Designing a nanobody against a Schizosaccharomyces Alba-like protein

The target was the DNA/RNA-binding protein Alba-like domain-containing protein from Schizosaccharomyces.

Target sequence: MYYYEGQQNRNMIISEKSNTKQLLKPLWDELLDKKEVSVVAEGDATVKLVSLIELAKRRCEEQNVSVRQSTSILPSIRTSGSGLEKETSSKAKLKIDLQVIEQTS

Starting nanobody, numbered sequentially along the chain: EVQLVESGGGLVQPGGSLRLSCVGSGRSLSGFLMGWYRQAPGQEPEFLARILTEDLIIYADSVKGRFTISRDLAKSTVYLQMDYLKPEDTAVYYCNAVDLETFESAWGQGTQVTVSS

A model of the two together, with the target as the first chain:
Amino acid sequence: MYYYEGQQNRNMIISEKSNTKQLLKPLWDELLDKKEVSVVAEGDATVKLVSLIELAKRRCEEQNVSVRQSTSILPSIRTSGSGLEKETSSKAKLKIDLQVIEQTS
Amino acid sequence: EVQLVESGGGLVQPGGSLRLSCVGSGRSLSGFLMGWYRQAPGQEPEFLARILTEDLIIYADSVKGRFTISRDLAKSTVYLQMDYLKPEDTAVYYCNAVDLETFESAWGQGTQVTVSS
Repeated sequence: MYYYEGQQNRNMIISEKSNTKQLLKPLWDELLDKKEVSVVAEGDATVKLVSLIELAKRRCEEQNVSVRQSTSILPSIRTSGSGLEKETSSKAKLKIDLQVIEQTS
Repeated sequence: EVQLVESGGGLVQPGGSLRLSCVGSGRSLSGFLMGWYRQAPGQEPEFLARILTEDLIIYADSVKGRFTISRDLAKSTVYLQMDYLKPEDTAVYYCNAVDLETFESAWGQGTQVTVSS
């Protein structure tokens, strides 16, 4: 699973064909294990991303887990061809990060 | 399906300690979020503690510092160590398991804790 070519961090990626019901468990497992998770989507898949994140937040509330959300719009730049036929395209990516807010000891 | 049985309740003097146990059967507890609640007569149930991972444990403010949740997955048991007990801690204590895949809850029958001089 890749976020962006050359990027050092790995993120969950949602496509238009993703089943959000099946993604909740791996998202939840990552959030509990790492105390944070990042999820990205492009185009029409962004609706699924928002739906998945809102469901995950509801589950956190039910289990008394406090989380912080950060939402970013990132460039997606793709280059194809070579020489004089090189082409570059750009589309926006929606990235949502959830981070567990830990209790003070 | 998981079945939960609490034990360890009883009568204790203020300032005393009790250790509650919740034994699960039917399925491994590793597939569940385990927690403790209590309910005094005429009151709404109160969340006390939840263990999500060994490194992520949540306590209600009312018991933080006095109660400790822990688990032993090999024994299919979750514990609630209760220290510095007060009369206000008098309640029926319930163990709760939430299935990580379905988010459905299972509850134990409860164990009575009474703190009185």

All structures and effects on binding described here came from computational prediction, not from laboratory measurement.

1. For binding to the target, D55N/I58L was predicted to be harmful. In the binder's CDR2, Asp55 had made a backbone hydrogen bond to target Lys35, and Ile58 had rested against target Asn64. The swaps looked conservative, removing a charge and moving a side-chain branch, yet the variant could not be placed reliably on the target. The starting design remained the parent sequence, the best so far and the basis for the next step.

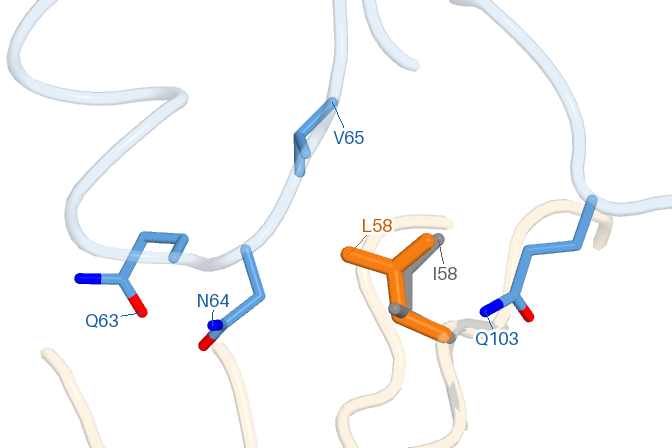
I58L overlaid on the parent's pose, with the old side chain gray, the new one orange, and target Gln63, Asn64, Val65 and Gln103 blue. The close-ups each come from a single predicted structure, whose polar contacts are dashed; a bond that most other predictions lack is treated as absent in the text.

2. With D55G/I58F/F103L, the binder was expected to bind worse. Its CDR3 residue Phe103 had lain against Trp28 and Arg59, both in target helices. Leucine lacks the flat ring that suits those side chains, while glycine may have loosened CDR2. No dependable complex emerged to test either idea, and the swaps were dropped.

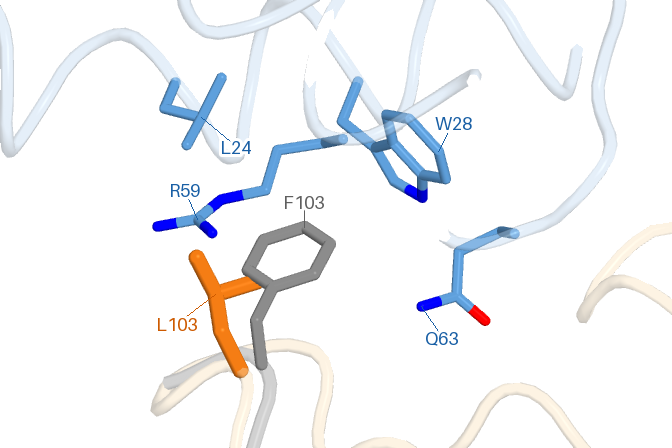
F103L overlaid on the parent's pose, near target Leu24, Trp28, Arg59 and Gln63.

3. When L29F/I58K/V98L was introduced into the parent sequence, predicted binding declined. Binder Leu29 had made no consistent target contact, whereas Ile58 and Val98 had met target Asn64 and Gln63, respectively. Added charge or bulk may have fitted poorly there, but the variant's position was too uncertain to tell.

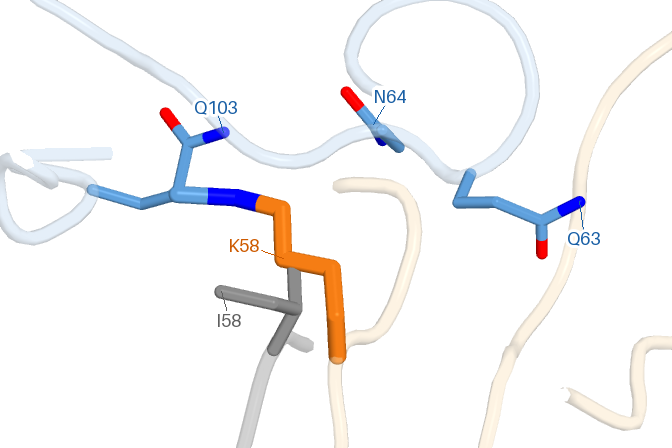
I58K beside target Gln63, Asn64 and Gln103.

4. For modelled binding, L100V/E101D was beneficial. In CDR3, Leu100 had leaned on target Trp28, while the smaller valine only grazed target Lys25. Binder Asp101 kept the glutamate's packing against Lys25 and added a salt bridge to it. That charge pairing may have outweighed the lost contact with Trp28, from which binder Leu33 also withdrew, although neither swap was tested alone. Both entered the parent sequence.

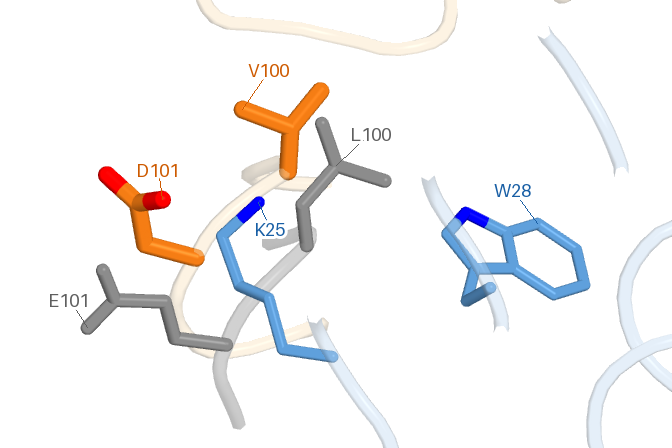
L100V/E101D with target Lys25 and Trp28.

5. With L56Q/F103Y, the binder was predicted to bind far worse. Binder Leu56 had sat against target Lys35 and Val100, and binder Phe103 against target Trp28 and Arg59. Both swaps brought polar groups to packing positions, where burying them without partners can be costly. This remained an inference, since no reliable binding mode was found.

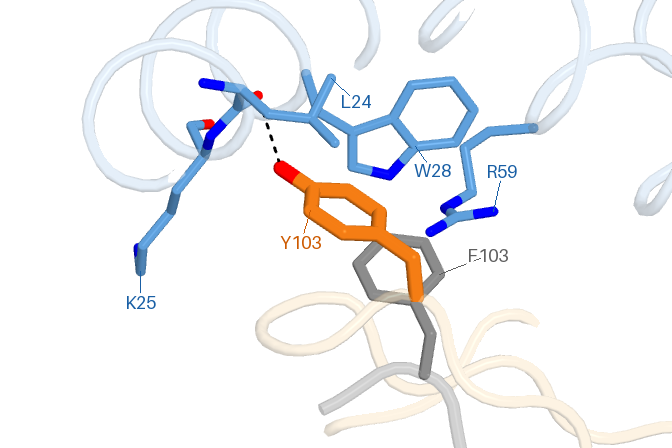
F103Y among target Leu24, Lys25, Trp28 and Arg59.

6. When T53L/V98N/F103Y was introduced, computed binding fell sharply, and the complex was poorly defined. Binder Thr53 had touched target Leu32, and binder Val98 had touched target Gln63. Tyrosine at binder position 103 had now appeared in two large losses, casting suspicion on its hydroxyl without isolating it as the cause.

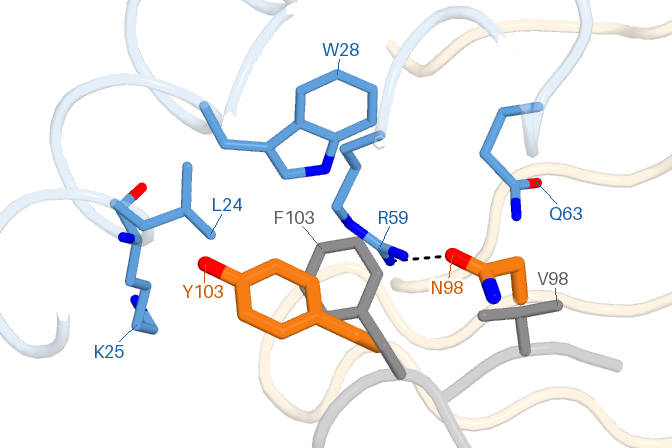
V98N/F103Y with target Trp28, Arg59, Gln63 and nearby residues.

7. For predicted binding, R50V/L52M was very harmful. Binder Arg50 had hydrogen-bonded to target Gln63, including its backbone, and to target Asn64. Valine has neither the reach nor the side-chain donors to do this. Methionine also reshaped the binder where Leu52 had met target Leu32 and Val65, so either swap could explain the lack of a convincing complex.

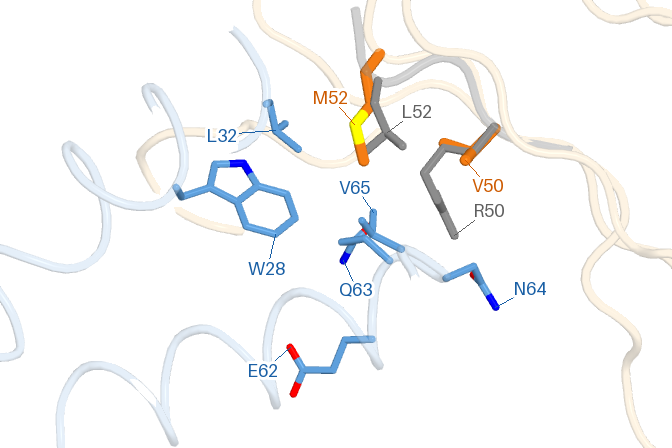
R50V/L52M overlaid on the parent's pose, near target Leu32, Gln63, Asn64 and Val65.

8. With L52F/F103S, the binder was expected to bind much worse, and its placement became uncertain. Phenylalanine may have crowded the space that binder Leu52 had filled beside target Leu32 and Val65. Serine, meanwhile, offered little to replace the ring that had covered target Trp28 and Arg59.

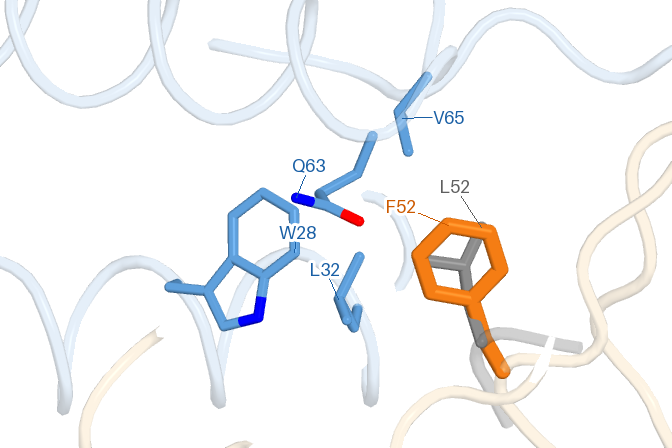
L52F overlaid on the parent's pose, near target Trp28, Leu32, Gln63 and Val65.

9. When R50T/I58S was introduced, modelled binding declined steeply. In the parent sequence, Arg50 had bonded to target Gln63 and Asn64, and Ile58 had rested on target Gln103. Threonine and serine can form hydrogen bonds, but were probably too short to take over these roles. No trustworthy new contacts could be assigned.

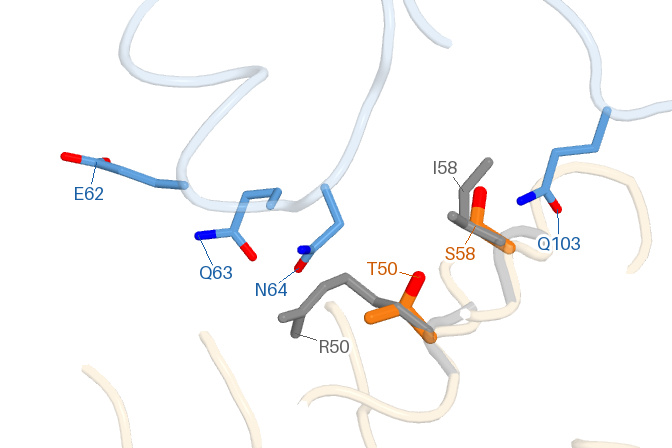
R50T/I58S overlaid on the parent's pose, near target Glu62, Gln63, Asn64 and Gln103.

10. For binding to the target, D55S/Y59F/F103L was computed to be very harmful, leaving no clear binding mode. Binder Asp55 had only brushed target Lys35, and binder Tyr59 had bonded to target Gln103 through backbone atoms that phenylalanine retains. Losing the ring against target Trp28 and Arg59 was therefore a plausible cause, though an unproven one.

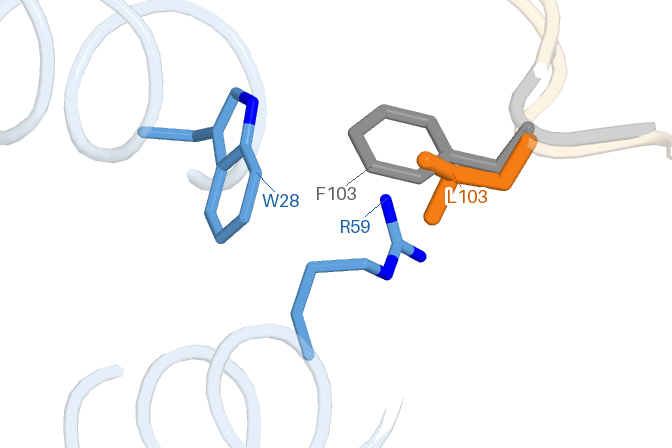
F103L overlaid on the parent's pose, beside target Trp28 and Arg59.

11. With D55L/I58V, the binder was predicted to bind far worse. Leucine replaced a negative charge near target Lys35, and valine trimmed the side chain that had met target Gln103. These modest contacts did not explain so large a loss, and the variant gave no reliable structure to inspect.

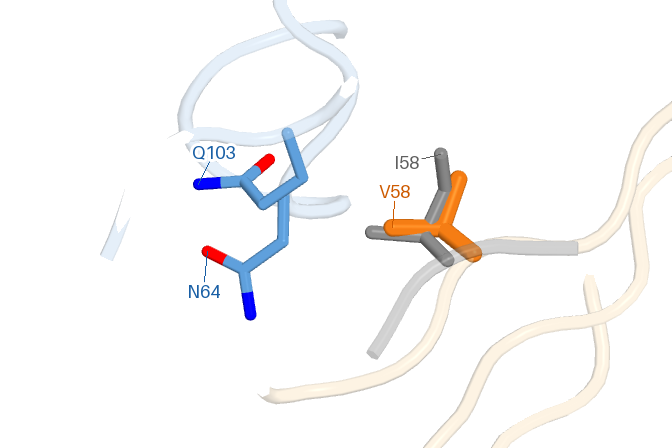
I58V beside target Asn64 and Gln103.

12. When R50T/F103Y was introduced, predicted binding dropped heavily, with no settled arrangement on the target. The pair removed the arginine that had bonded to target Gln63 and Asn64 and added a hydroxyl to the ring beside target Trp28. Both swaps had appeared in earlier losses, and their effects could not be separated. The design from step 4 remained the parent sequence.

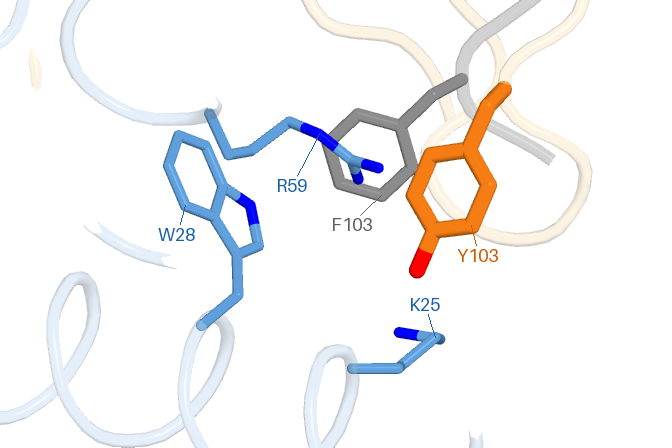
F103Y overlaid on the parent's pose, near target Lys25, Trp28 and Arg59.

13. For modelled binding, I58V/F103W was beneficial. Binder Trp103 kept the contacts with target Trp28 and Arg59 and also reached Leu24 and Gln63, suggesting that this helical surface suited a broader ring. Binder Val58 touched target Asn64 as well as Gln103. Elsewhere, binder Leu33 and Leu56 regained target Trp28 and Leu32, respectively, while the salt bridge to target Lys25 disappeared. I58V had also been part of the loss in step 11, showing how much accompanying swaps can matter. Both swaps were carried forward.

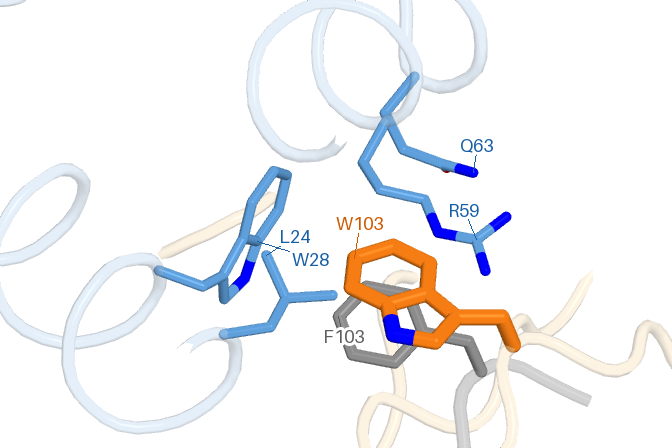
F103W among target Leu24, Trp28, Arg59 and Gln63.

14. With L33N/Y59I, the binder was expected to bind far worse. In CDR1, Asn33 gained a hydrogen bond to target Gln63 but gave up leucine's packing on target Trp28. Binder Ile59 lost the backbone bond to target Gln103. Binder Arg50, Thr53 and Leu56 also shed contacts, and binder Glu54 settled against target Leu32, close to the like-charged target Asp29. The new hydrogen bond apparently could not pay for this wider disturbance.

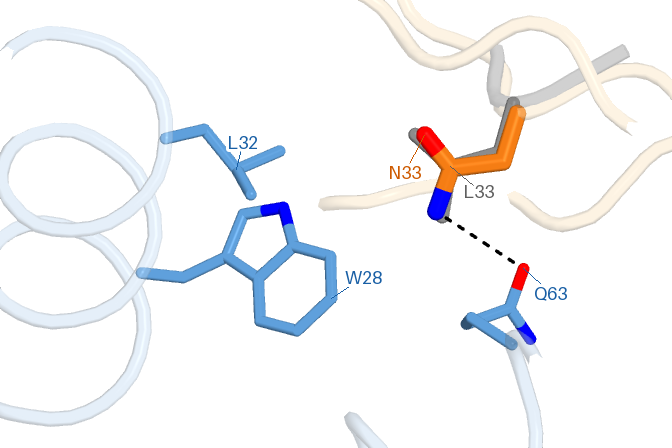
L33N with target Trp28, Leu32 and Gln63.

15. When L56D/V98H was introduced, computed binding fell sharply. Binder Leu56 had nestled among target Leu32, Lys35 and Val100, a largely nonpolar patch likely to disfavor aspartate despite the lysine's charge. Histidine also added bulk where binder Val98 had met target Gln63. The complex was too uncertain to distinguish these explanations.

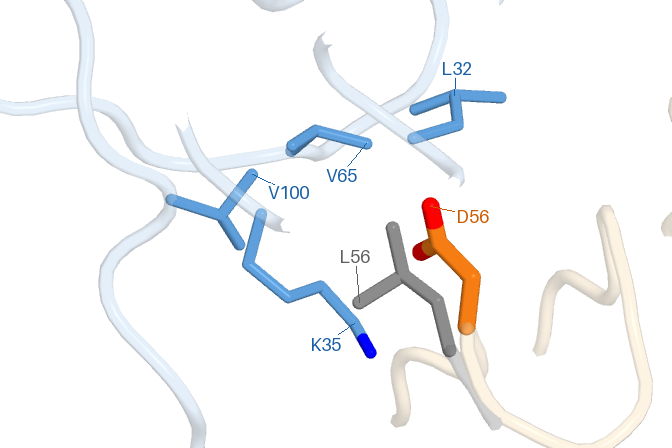
L56D overlaid on the parent's pose, near target Leu32, Lys35, Val65 and Val100.

16. For predicted binding, L33P/R50S/D101L was very harmful, and no credible complex emerged. Binder Asp101 had only skimmed target Lys25, but Leu33 had packed against target Trp28 and Gln63, and Arg50 had bonded to target Gln63 and Asn64. Serine probably could not span that distance, and proline may have distorted the binder's backbone.

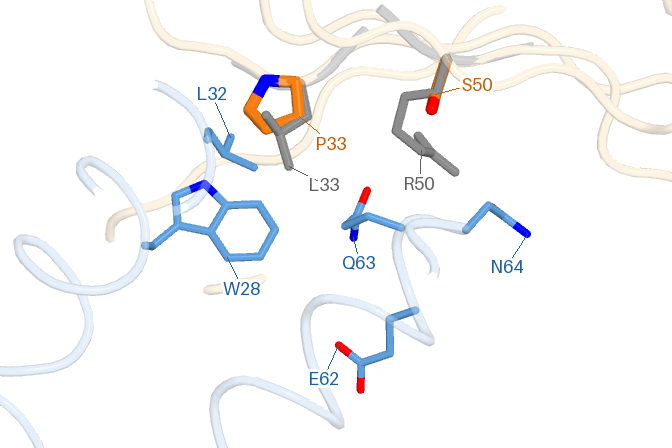
L33P/R50S overlaid on the parent's pose, near target Trp28, Leu32, Gln63 and Asn64.

17. With V58Y/V100P/D101V, the binder was predicted to bind better. Binder Tyr58 left target Asn64, kept Gln103, reached Val65 and Ser66, and hydrogen-bonded to the backbone of target Ile101. A ring with a polar tip plausibly suited these loops. In CDR3, Pro100 maintained packing against target Lys25, and Val101 made fuller contact with it than aspartate had. Binder Arg50 lost its bond to target Asn64, and binder Thr53 left target Leu32. All three swaps entered the parent sequence, their separate contributions unknown.

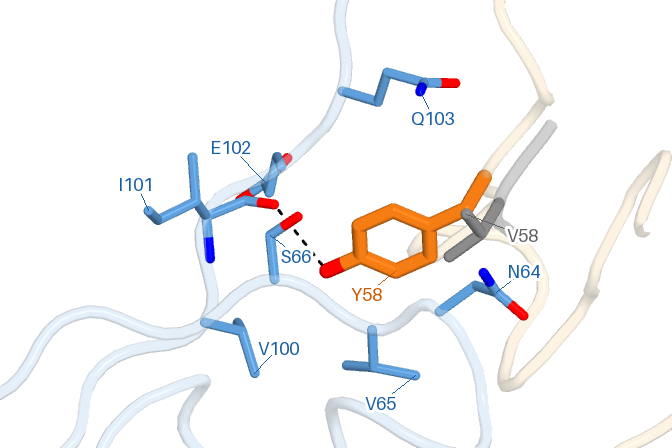
V58Y with target Asn64, Val65, Ser66, Ile101 and Gln103.

18. When Y58Q/Y59F/V98A was introduced, modelled binding declined greatly, and the binder could not be positioned with confidence. Glutamine removed the ring that had lain across target Val65, Ser66 and Gln103, while alanine offered less surface to target Gln63. Reduced packing was a reasonable explanation, though the missing hydroxyl of binder Tyr59 might also have mattered.

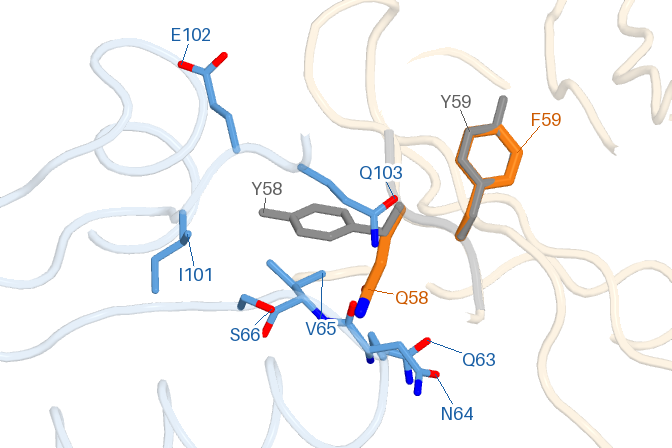
Y58Q/Y59F overlaid on the parent's pose, near target Val65, Ser66, Ile101 and Gln103.

19. For predicted binding, D55S/I57L was essentially inconsequential. Binder Asp55 had lightly touched target Lys35 and Glu102, whereas serine hydrogen-bonded to Lys35. Binder Leu57, like isoleucine before it, only grazed target Gln103, and binder Pro100 gained contact with target Trp28. The added contacts brought no clear advantage, so the parent sequence was kept.

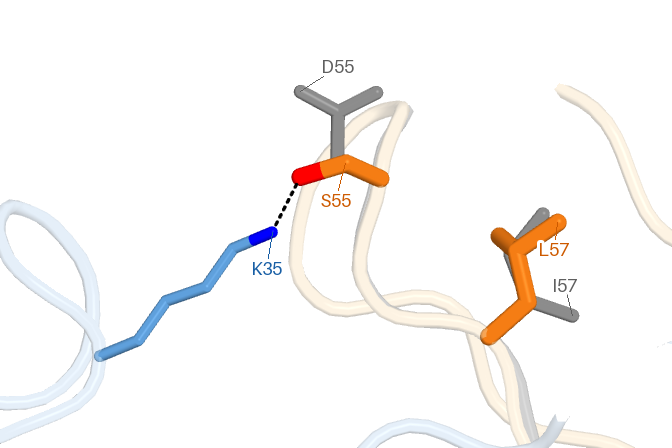
D55S/I57L with target Lys35.

The best design came from step 17 and differed from the start by I58Y/L100P/E101V/F103W. It was predicted to bind far better than the starting nanobody, with moderate confidence in its modelled interface.

Final sequence: EVQLVESGGGLVQPGGSLRLSCVGSGRSLSGFLMGWYRQAPGQEPEFLARILTEDLIYYADSVKGRFTISRDLAKSTVYLQMDYLKPEDTAVYYCNAVDPVTWESAWGQGTQVTVSS

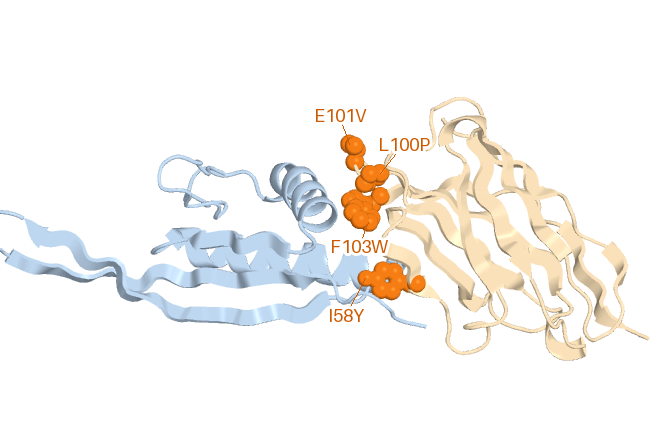
The whole final complex, with the target pale blue, the binder pale orange and the side chains that differ from the start as orange spheres.

Against the target's helices, the predictions favored a broad aromatic side chain at binder position 103, with tryptophan spanning target Leu24, Trp28, Arg59 and Gln63. Nonpolar binder Leu33 and Val98 supported this patch, and compact Pro100 and Val101 met target Lys25. In CDR2, they favored the long hydrogen-bond donor Arg50 for target Gln63, leucines at 52 and 56 around target Leu32, and tyrosines at 58 and 59 along the loop containing target Gln103.

The predictions disfavored designs that shortened binder Arg50, put polar or charged residues at 33, 56 or 98, or used leucine, serine or tyrosine at 103. An extra hydrogen bond did not guarantee a predicted gain, and the salt bridge to target Lys25 was dispensable. Because every step combined swaps, these preferences were inferred from combinations and not established for single residues.